# A nanobody on the strands of a sortilin-type domain

The starting design is a 119-residue nanobody modelled against a sortilin N-terminal domain-containing protein from a marine sediment metagenome, possibly just one domain of it. Every structure and outcome here is a computer prediction, with no affinity measured.

Target: MGYSQTAIPKHFNGTANTTPADVDFSNVSGSILIHNTGVTEDLLVSLDGGANFKTIPSENVLGYDDINLKKVVVKTSTGTTTYEIIITVDE

Starting nanobody: QVQLVESGGGLVQAGGSLRLSCTASGRLASSSFMAWFRQAPGKEREFLATVMGRRDRIYYMDSVKGRFTISRDKGKNTVYLQMDSLKPEDTAVYYCTAIDLSPGYLGYWGQGTQVTVSS

Predicted starting complex, target first:
């Protein structure tokens, strides 16, 4: 049985709530842009497995260059928000 | 403190072209991100395209891919959006953002430039 793993997703969408959730992606060595697309609630994101969270206010963006990770953790403090994540490979 | 100024908006007929520019007042790191968004009346802010990092990696949303081209002049701290084959649905205020990977890691935003596409 053969299969191919040639495409790496570059754009992810989702909804965050107060329960922390993993956003898993293939190995990323490059850049990430995280956009809170909601208009009300803050998005909290962790790049270290949920140990520390950064806050992205509604409609704002956060970015990191030179990352090496396979996932981020997302949640809200209250309610829900939607988000999108764009990743690119620098190498 | 980084300030961003968008320019190049205006009124254009459908099928026409415009080139937007956005210049940062402060120096941005080579690893910085610059991106274009738009917001039409009564709609949520919409991501369009970004140029990211030292290698200028580019991503376009499907709605504009093939019609819009993002580019950046790091020496001038300026990002451009060439918009071709414009449609009335492209009517919006266009915003640029820059992320300089400073503490906080949040985007700086410009005040926007209006693009109006008449049929």
């Amino acid at each position: 049985m053969g299969y191919s793993q040639t495409a790496i997703p570059k754009h992810f969408n989702g909804t965050a709530n107060t329960t922390p959730a993993d956003v898993d992606f293939s190995n990323v060595s490059g850049s990430i842009l995280i956009h809170n697309t909601g208009v009300t609630e803050d998005l909290l994101v962790s790049l270290d497995g949920g140990a520390n969270f950064k806050t992205i206010p509604s409609e704002n963006v956060l970015g990191y260059d030179d990352i090496n990770l396979k996932k981020v953790v997302v949640k809200t403090s209250t309610g829900t928000t939607t988000y999108e994540i764009i990743i690119t490979v620098d190498e | 403190q980084v300030q961003l100024v968008e320019s190049g908006g205006g009124l254009v007929q459908a099928g026409g072209s415009l080139r937007l520019s956005c210049t940062a007042s402060g120096r941005l790191a080579s690893s910085s991100f610059m991106a274009w968004f738009r917001q039409a009346p009564g709609k949520e802010r919409e991501f369009l395209a970004t140029v990211m990092g030292r290698r200028d990696r580019i991503y376009y949303m499907d709605s504009v891919k093939g019609r819009f081209t993002i580019s950046r002049d790091k020496g001038k701290n300026t990002v451009y959006l060439q918009m071709d084959s414009l449609k009335p649905e492209d009517t919006a205020v266009y915003y640029c953002t820059a992320i300089d990977l400073s503490p906080g890691y949040l985007g700086y935003w410009g005040q926007g430039t209006q693009v109006t596409v008449s049929s």

Residues are numbered sequentially along each chain, without an antibody numbering scheme. The nanobody's CDR3 lies along the target strand from Asn60 to Asp65, and Phe33 of CDR1 rests between that strand and the target's Ser31–Leu33. CDR2 reaches target Asp66 and Thr88, with framework residues filling out the contact. Each design is compared with the parent, the best design so far.

## The central strand and its flanks

Q: Ile99 in CDR3 packs against target Val61, Leu62 and Gly63. Would I99L bind any differently from the parent?

A: No, the prediction is essentially unchanged, so the parent stays. Leucine keeps target Leu62 and Gly63 but lets go of Val61. A similarly sized hydrophobic side chain seems an adequate substitute.

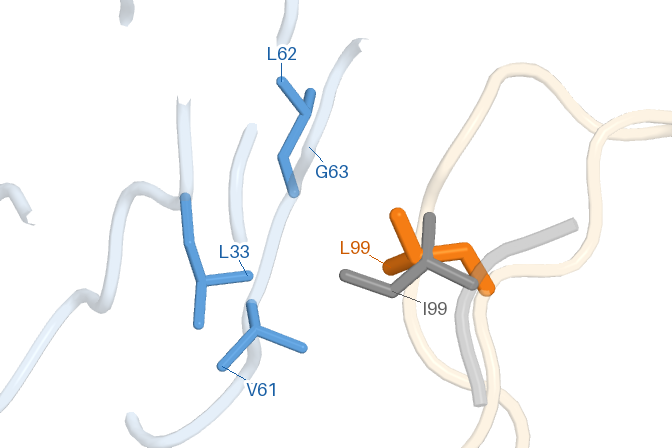
I99L beside target Val61, Leu62 and Gly63, with the old side chain gray, the new one orange and target residues blue. The close-ups each come from a single predicted structure, whose polar contacts are dashed; the description keeps to bonds found in a majority of the models.

Q: Tyr59 in CDR2 rests on target His11 and Ile86. What is the expected effect of Y59R?

A: It is expected to diminish binding. Arginine keeps target Ile86 but loses His11, and the binder's Phe33 sheds contacts too. A flat ring probably covers this patch better than a flexible, charged chain.

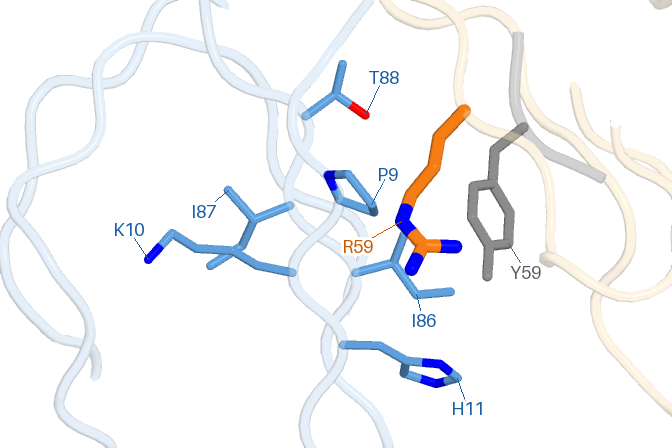
Y59R with target His11 and Ile86.

Q: The binder's Ser31, Phe33 and Leu101 all meet target Asp65, the latter two also covering Gly63 and Tyr64, while its Arg55 grazes target Asp90. Does S31N/F33R/R55S/L101F weaken binding?

A: Yes, greatly, by prediction. Arg33 gains a salt bridge to target Asp65 and hydrogen bonds to the Ile32 and Tyr64 backbone. However, Phe101 holds only target Asp65, Asn31 hardly reaches it, and Ser55 has no partner. Lost packing may outweigh the new bonds.

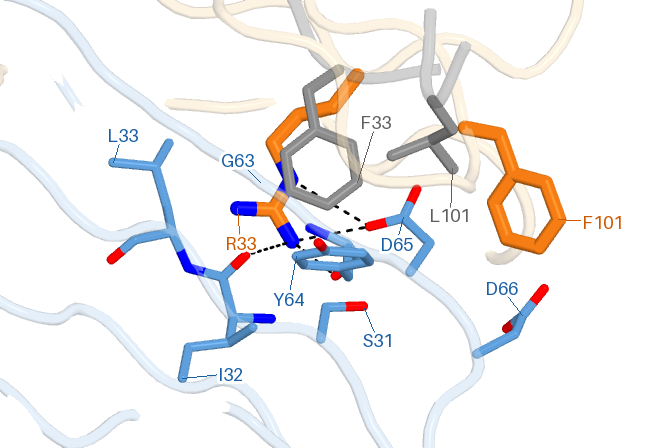
F33R and L101F near target Ile32, Tyr64 and Asp65.

Q: The binder's Phe33 and Ile99 cover the central strand, Met52 touches target Ser31 and Thr88, and Arg55 brushes target Asp90. Would F33T/M52K/R55Q/I99H change binding?

A: Yes, it is predicted to be far weaker, and no reliable bound arrangement emerges. Making three hydrophobic side chains polar may strip too much from the core, though no single mutation can be blamed.

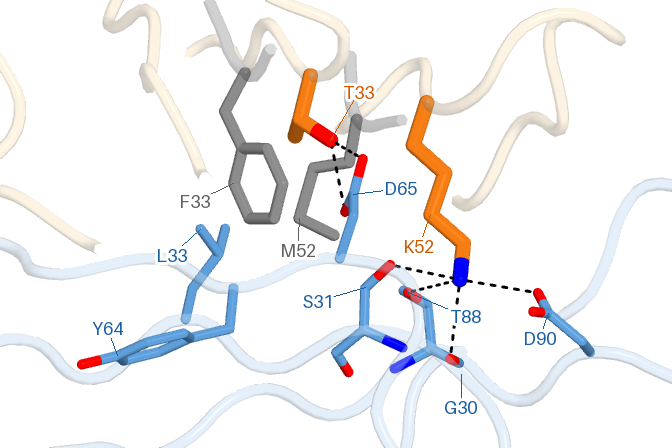
M52K and F33T near target Ser31, Leu33 and Thr88.

Q: Leu106 in CDR3 sits against target Ile56, Pro57 and Leu62. What should we expect from L106S?

A: Weaker predicted binding. Serine touches only target Asn60, and the binder's Gly107 gains a hydrogen bond to that residue. Serine is probably too small and polar to cover the hydrophobic patch.

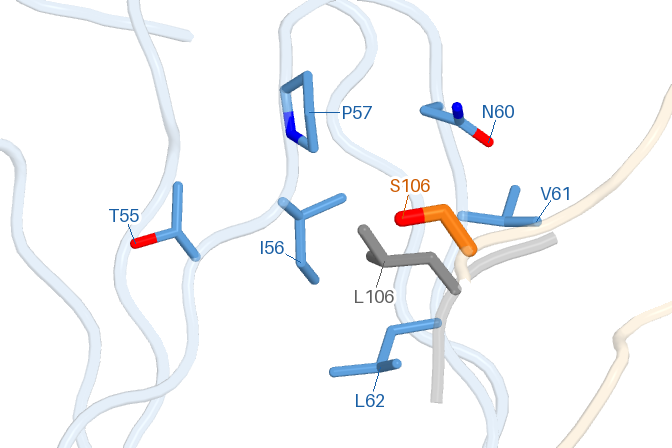
L106S with target Ile56, Pro57, Asn60 and Leu62.

Q: The binder's Phe33 and Leu101 cover target Gly63–Asp65, Gly53 skims target Ser31 and Asp65, and Arg57 lies on target Thr88. Does F33Y/G53K/R57K/L101A weaken binding?

A: Yes, the predicted loss is large, and the nanobody shifts. Tyr33 retains only target Ser31 and Leu33, while Lys53 and Ala101 have no steady partners. Lys57 pairs with target Asp90, apparently too little to offset the uncovered strand.

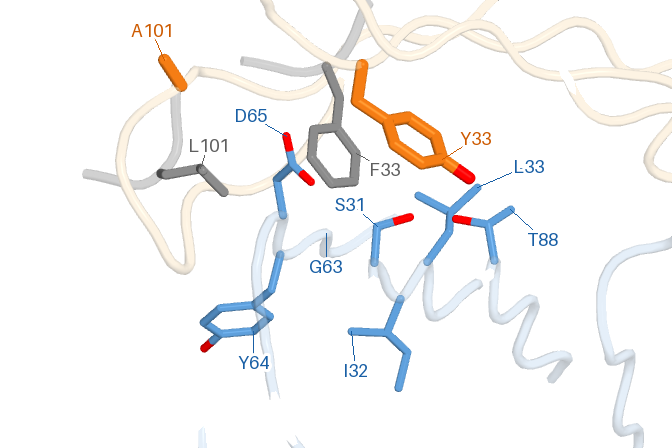
F33Y and L101A near target Ser31, Leu33 and Gly63–Asp65.

## The CDR loops around target Gly63

Q: Asp56 in CDR2 has no steady contact with the target. Would D56G bind any differently?

A: Yes, more strongly in the prediction, and this design becomes the parent. Glycine makes no contact either, but the binder's Met52 now reaches target Ile32 and Leu33, and its Gly107 bonds to target Asn60. The effect looks indirect: glycine may ease the loop's turn, or removing a negative charge may suit this acidic surface.

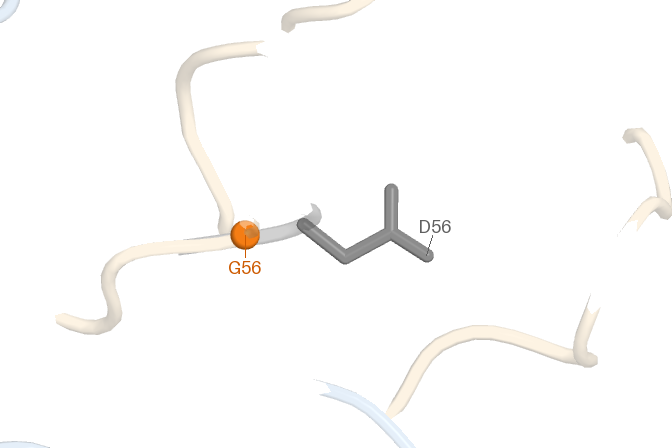
D56G, with no target residue close enough to draw.

Q: The binder's Phe33 packs on target Ser31 and Gly63–Asp65, and Tyr105 pairs backbones with target Gly63 while touching Tyr64. Its Ala29 and Pro103 have no steady partners. What is the expected effect of A29S/F33H/P103Y/Y105N?

A: It is expected to enhance binding, and all four mutations join D56G in the new parent. His33 hydrogen-bonds to the backbone of target Ile32 and Tyr64. Asn105 keeps the old contacts and adds a side-chain bond to the target's Gly63 backbone. Ser29 and Tyr103 still make no steady contact. Satisfying exposed backbone groups plausibly helps, but the credit belongs to the set.

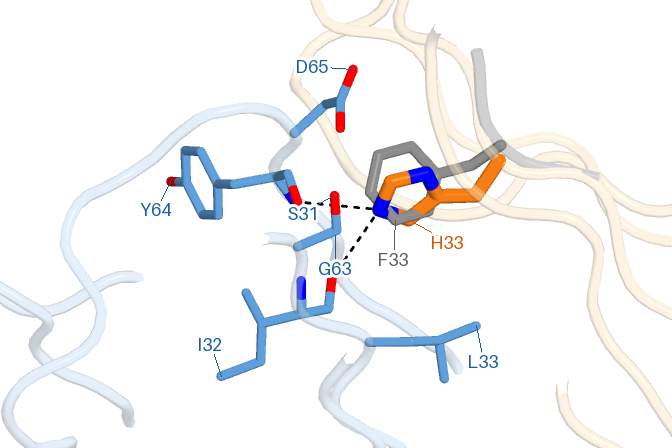
F33H among target Ile32, Gly63, Tyr64 and Asp65.

Q: The binder's Asn105 bonds to target Gly63 through both backbone and side chain, and touches Tyr64. Does N105I weaken binding?

A: Yes, sharply, according to the prediction. Isoleucine loses both bonds and merely brushes target Leu62. Its side chain cannot hydrogen-bond, and its branching near the backbone may disturb a pairing that tyrosine and asparagine both allow.

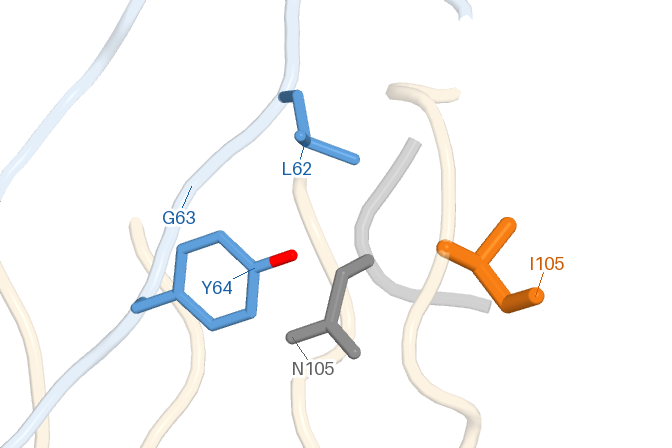
N105I with target Leu62, Gly63 and Tyr64.

Q: The binder's Ser31 and Arg54 bond to target Asp65, Arg54 also pairs with Asp66, His33 holds the target backbone, and Ile58 grazes target Pro9. Would S31A/H33E/R54N/I58G alter binding?

A: Yes, it is modelled as far weaker. Ala31 and Asn54 lose their partners and Glu33 scarcely touches the target, although Gly58 gains a backbone bond to target Ala7. Removing a positive charge and adding a negative one beside two aspartates is probably unfavorable.

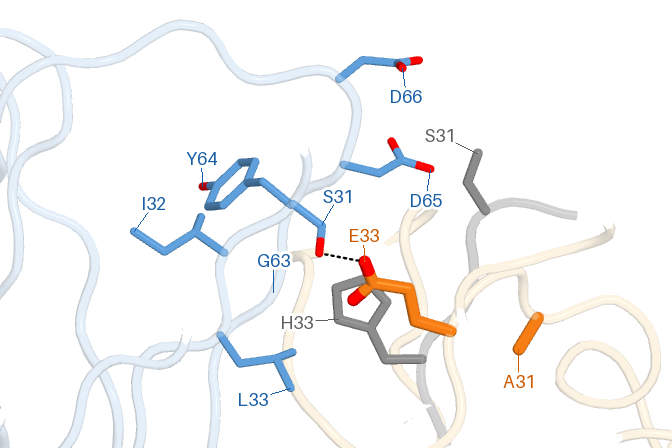
H33E and S31A near target Ile32, Tyr64 and Asp65.

Q: In the parent, Ser31 bonds to target Asp65, Met52 covers target Ser31–Leu33 and Thr88, Arg55 pairs with target Asp90, and Leu106 touches target Leu62. What should S31G/M52Y/R55Y/L106K do?

A: It is expected to diminish binding greatly. No trustworthy complex emerges, so new contacts cannot be read. Several separate footholds change at once, which may be more than the interface can absorb.

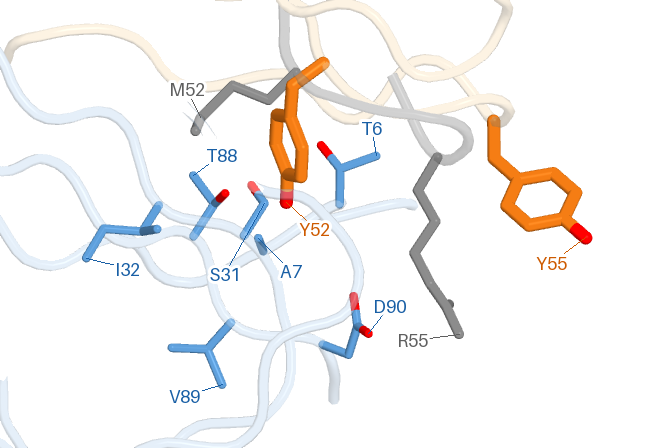
M52Y and R55Y near target Ser31, Thr88 and Asp90.

Q: Gly104 in CDR3 hydrogen-bonds through its backbone to target Lys54. Does G104Q weaken binding?

A: No, predicted binding looks unaffected, and the parent keeps glycine. Glutamine makes the same backbone bond with no additional contact, suggesting room for a side chain but little reward for this one.

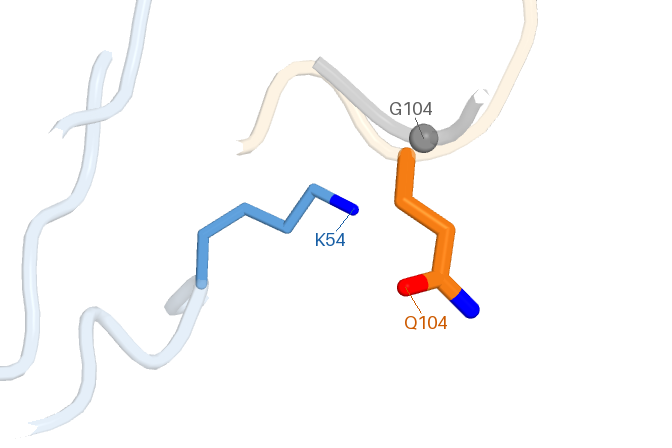
G104Q beside target Lys54.

Q: The backbone of Gly107 in CDR3 bonds to target Asn60 and Val61. Would G107F bind any differently?

A: Yes, far more weakly in the model. Phenylalanine touches target Asn60 but loses both bonds. The binder's Asn105 also releases target Gly63, and its Leu106 leaves target Leu62. The bulky ring probably pries the loop off the strand.

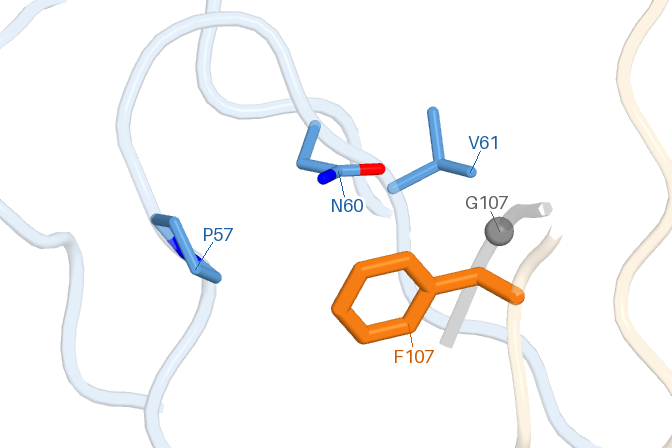
G107F with target Pro57, Asn60 and Val61.

## The acidic rim and the strand beside it

Q: Arg55 in CDR2 forms a salt bridge with target Asp90. What is the expected effect of R55N?

A: A large drop in predicted binding. Asparagine makes no steady contact, and the binder's His33 loses its bond to target Ile32. A short, neutral side chain cannot replace the charge pair, which may help position the whole nanobody.

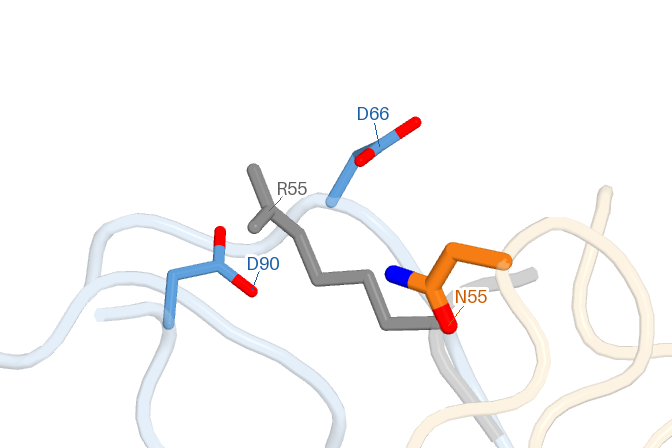
R55N with target Asp66 and Asp90.

Q: The binder's Thr50 grazes target Leu33, Gly53 grazes target Asp65, Arg54 holds target Asp65 and Asp66, and Gly104 bonds to target Lys54. Does T50L/G53F/R54S/G104L weaken binding?

A: Yes, it is predicted to be much weaker. Leu50 and Phe53 find no steady partners, and Leu104 loses the backbone bond. Ser54 bonds to target Asp65, while the binder's Arg55 takes up target Asp66. The added bulk may unsettle the loops without supplying useful packing.

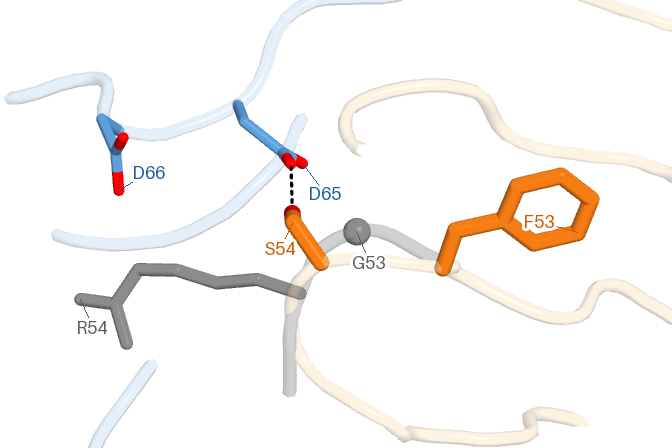
R54S and G53F near target Asp65 and Asp66.

Q: The binder's His33 bonds to target Ile32 and Tyr64, Arg54 and Arg55 pair with target Asp66 and Asp90, and Leu106 touches target Leu62. Would H33Q/R54Y/R55D/L106E change binding?

A: Yes, the computed binding is weaker. Gln33 bonds to target Tyr64 and Asp65, but both salt bridges vanish and Glu106 hardly touches the strand. The more negative charge probably suits this surface poorly. The contacts do not explain why the loss is milder than with R55N alone.

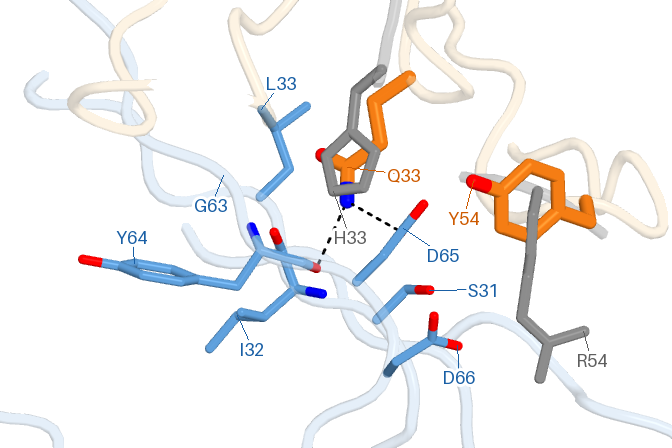
H33Q and R54Y near target Tyr64, Asp65 and Asp66.

Q: The binder's His33 bonds to the target backbone, Gly53 skims target Asp65, Arg55 pairs with target Asp90, and Ile99 covers target Leu33, Val61 and Gly63. What should we expect from H33Q/G53Y/R55H/I99T?

A: Much weaker predicted binding. Gln33 now touches only target Leu33, and Thr99 only target Gly63. Tyr53 has no steady partner, and His55 bonds to target Asp66 instead. Thinner core packing and the lost salt bridge may both contribute.

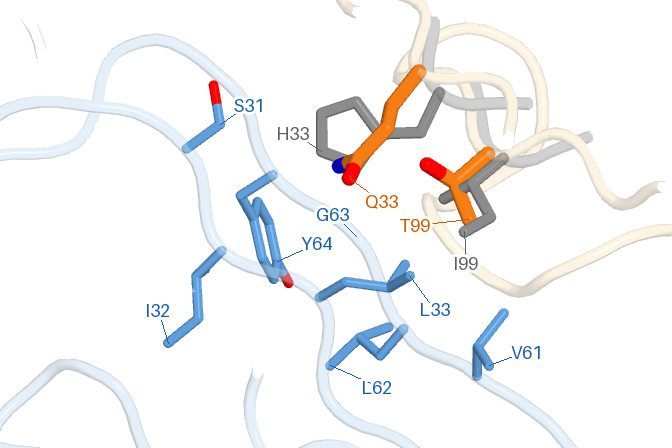
H33Q and I99T near target Leu33, Val61 and Gly63.

Q: The binder's Asn105 has backbone and side-chain bonds to target Gly63. Does N105Q weaken binding?

A: Yes, by prediction, though less than isoleucine does. Glutamine keeps the backbone pairing and touches target Leu62, but its side chain bonds to target Tyr64 instead of Gly63. One extra carbon seems to carry the amide past its best partner.

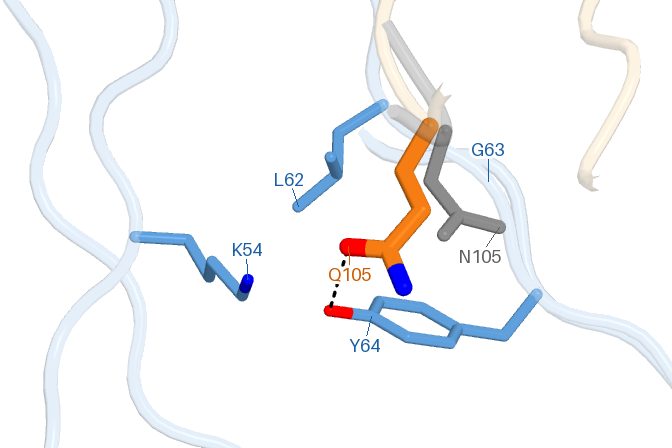
N105Q with target Leu62, Gly63 and Tyr64.

Q: The binder's Arg54 pairs with target Asp66, Arg55 and Arg57 pair with target Asp90, and Gly104 bonds to target Lys54. Would R54K/R55G/R57F/G104P bind any differently?

A: Yes, more weakly in the prediction. Lys54 of the binder keeps a backbone bond to target Asp65, and Phe57 stays on target Thr88, but all three salt bridges go. Pro104 also loses the backbone bond. The missing charge pairs are a likely cause, though not an isolated one.

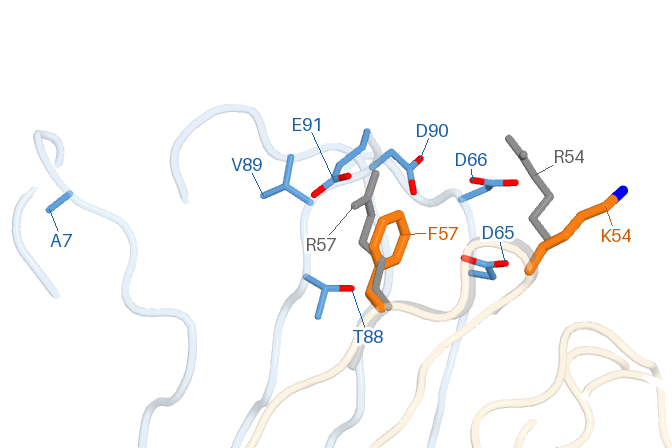
R57F and R54K near target Asp66, Thr88 and Asp90.

## What this target wants from a binder

The best design overall is A29S/F33H/D56G/P103Y/Y105N. It has a confidently modelled interface and is predicted to bind far better than the starting nanobody.

Final nanobody: QVQLVESGGGLVQAGGSLRLSCTASGRLSSSSHMAWFRQAPGKEREFLATVMGRRGRIYYMDSVKGRFTISRDKGKNTVYLQMDSLKPEDTAVYYCTAIDLSYGNLGYWGQGTQVTVSS

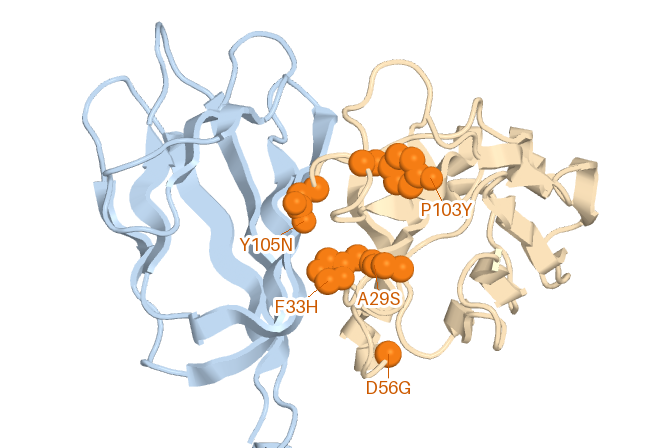
The final complex, with the target pale blue, the binder pale orange and the side chains that differ from the start as orange spheres.

The predictions favor a CDR3 that lies close along the target's Asn60–Tyr64 strand. Single mutations support glycine at binder position 107, asparagine at 105 and a hydrophobic side chain at 106. Position 99 accepts isoleucine or leucine, and 104 accepts glycine or glutamine.

They also favor positive charge facing the target's aspartates. The binder's Arg55 has the clearest evidence, with Arg54 and Arg57 supported only by combined mutations. Glycine is preferred to aspartate at 56, and tyrosine to arginine at 59.

In the best model, the binder's His33 bonds to the backbone of two target strands, Met52 packs nearby, and framework residues Phe37, Phe47, Met61 and Trp109 complete the contact. None is tested alone.

The changes to avoid, by these predictions, are bulk at 107, a branched or longer replacement for Asn105, polar substitutes for the hydrophobic contacts, and loss of positive charge in CDR2. New bonds count for little when existing contacts are lost to make them.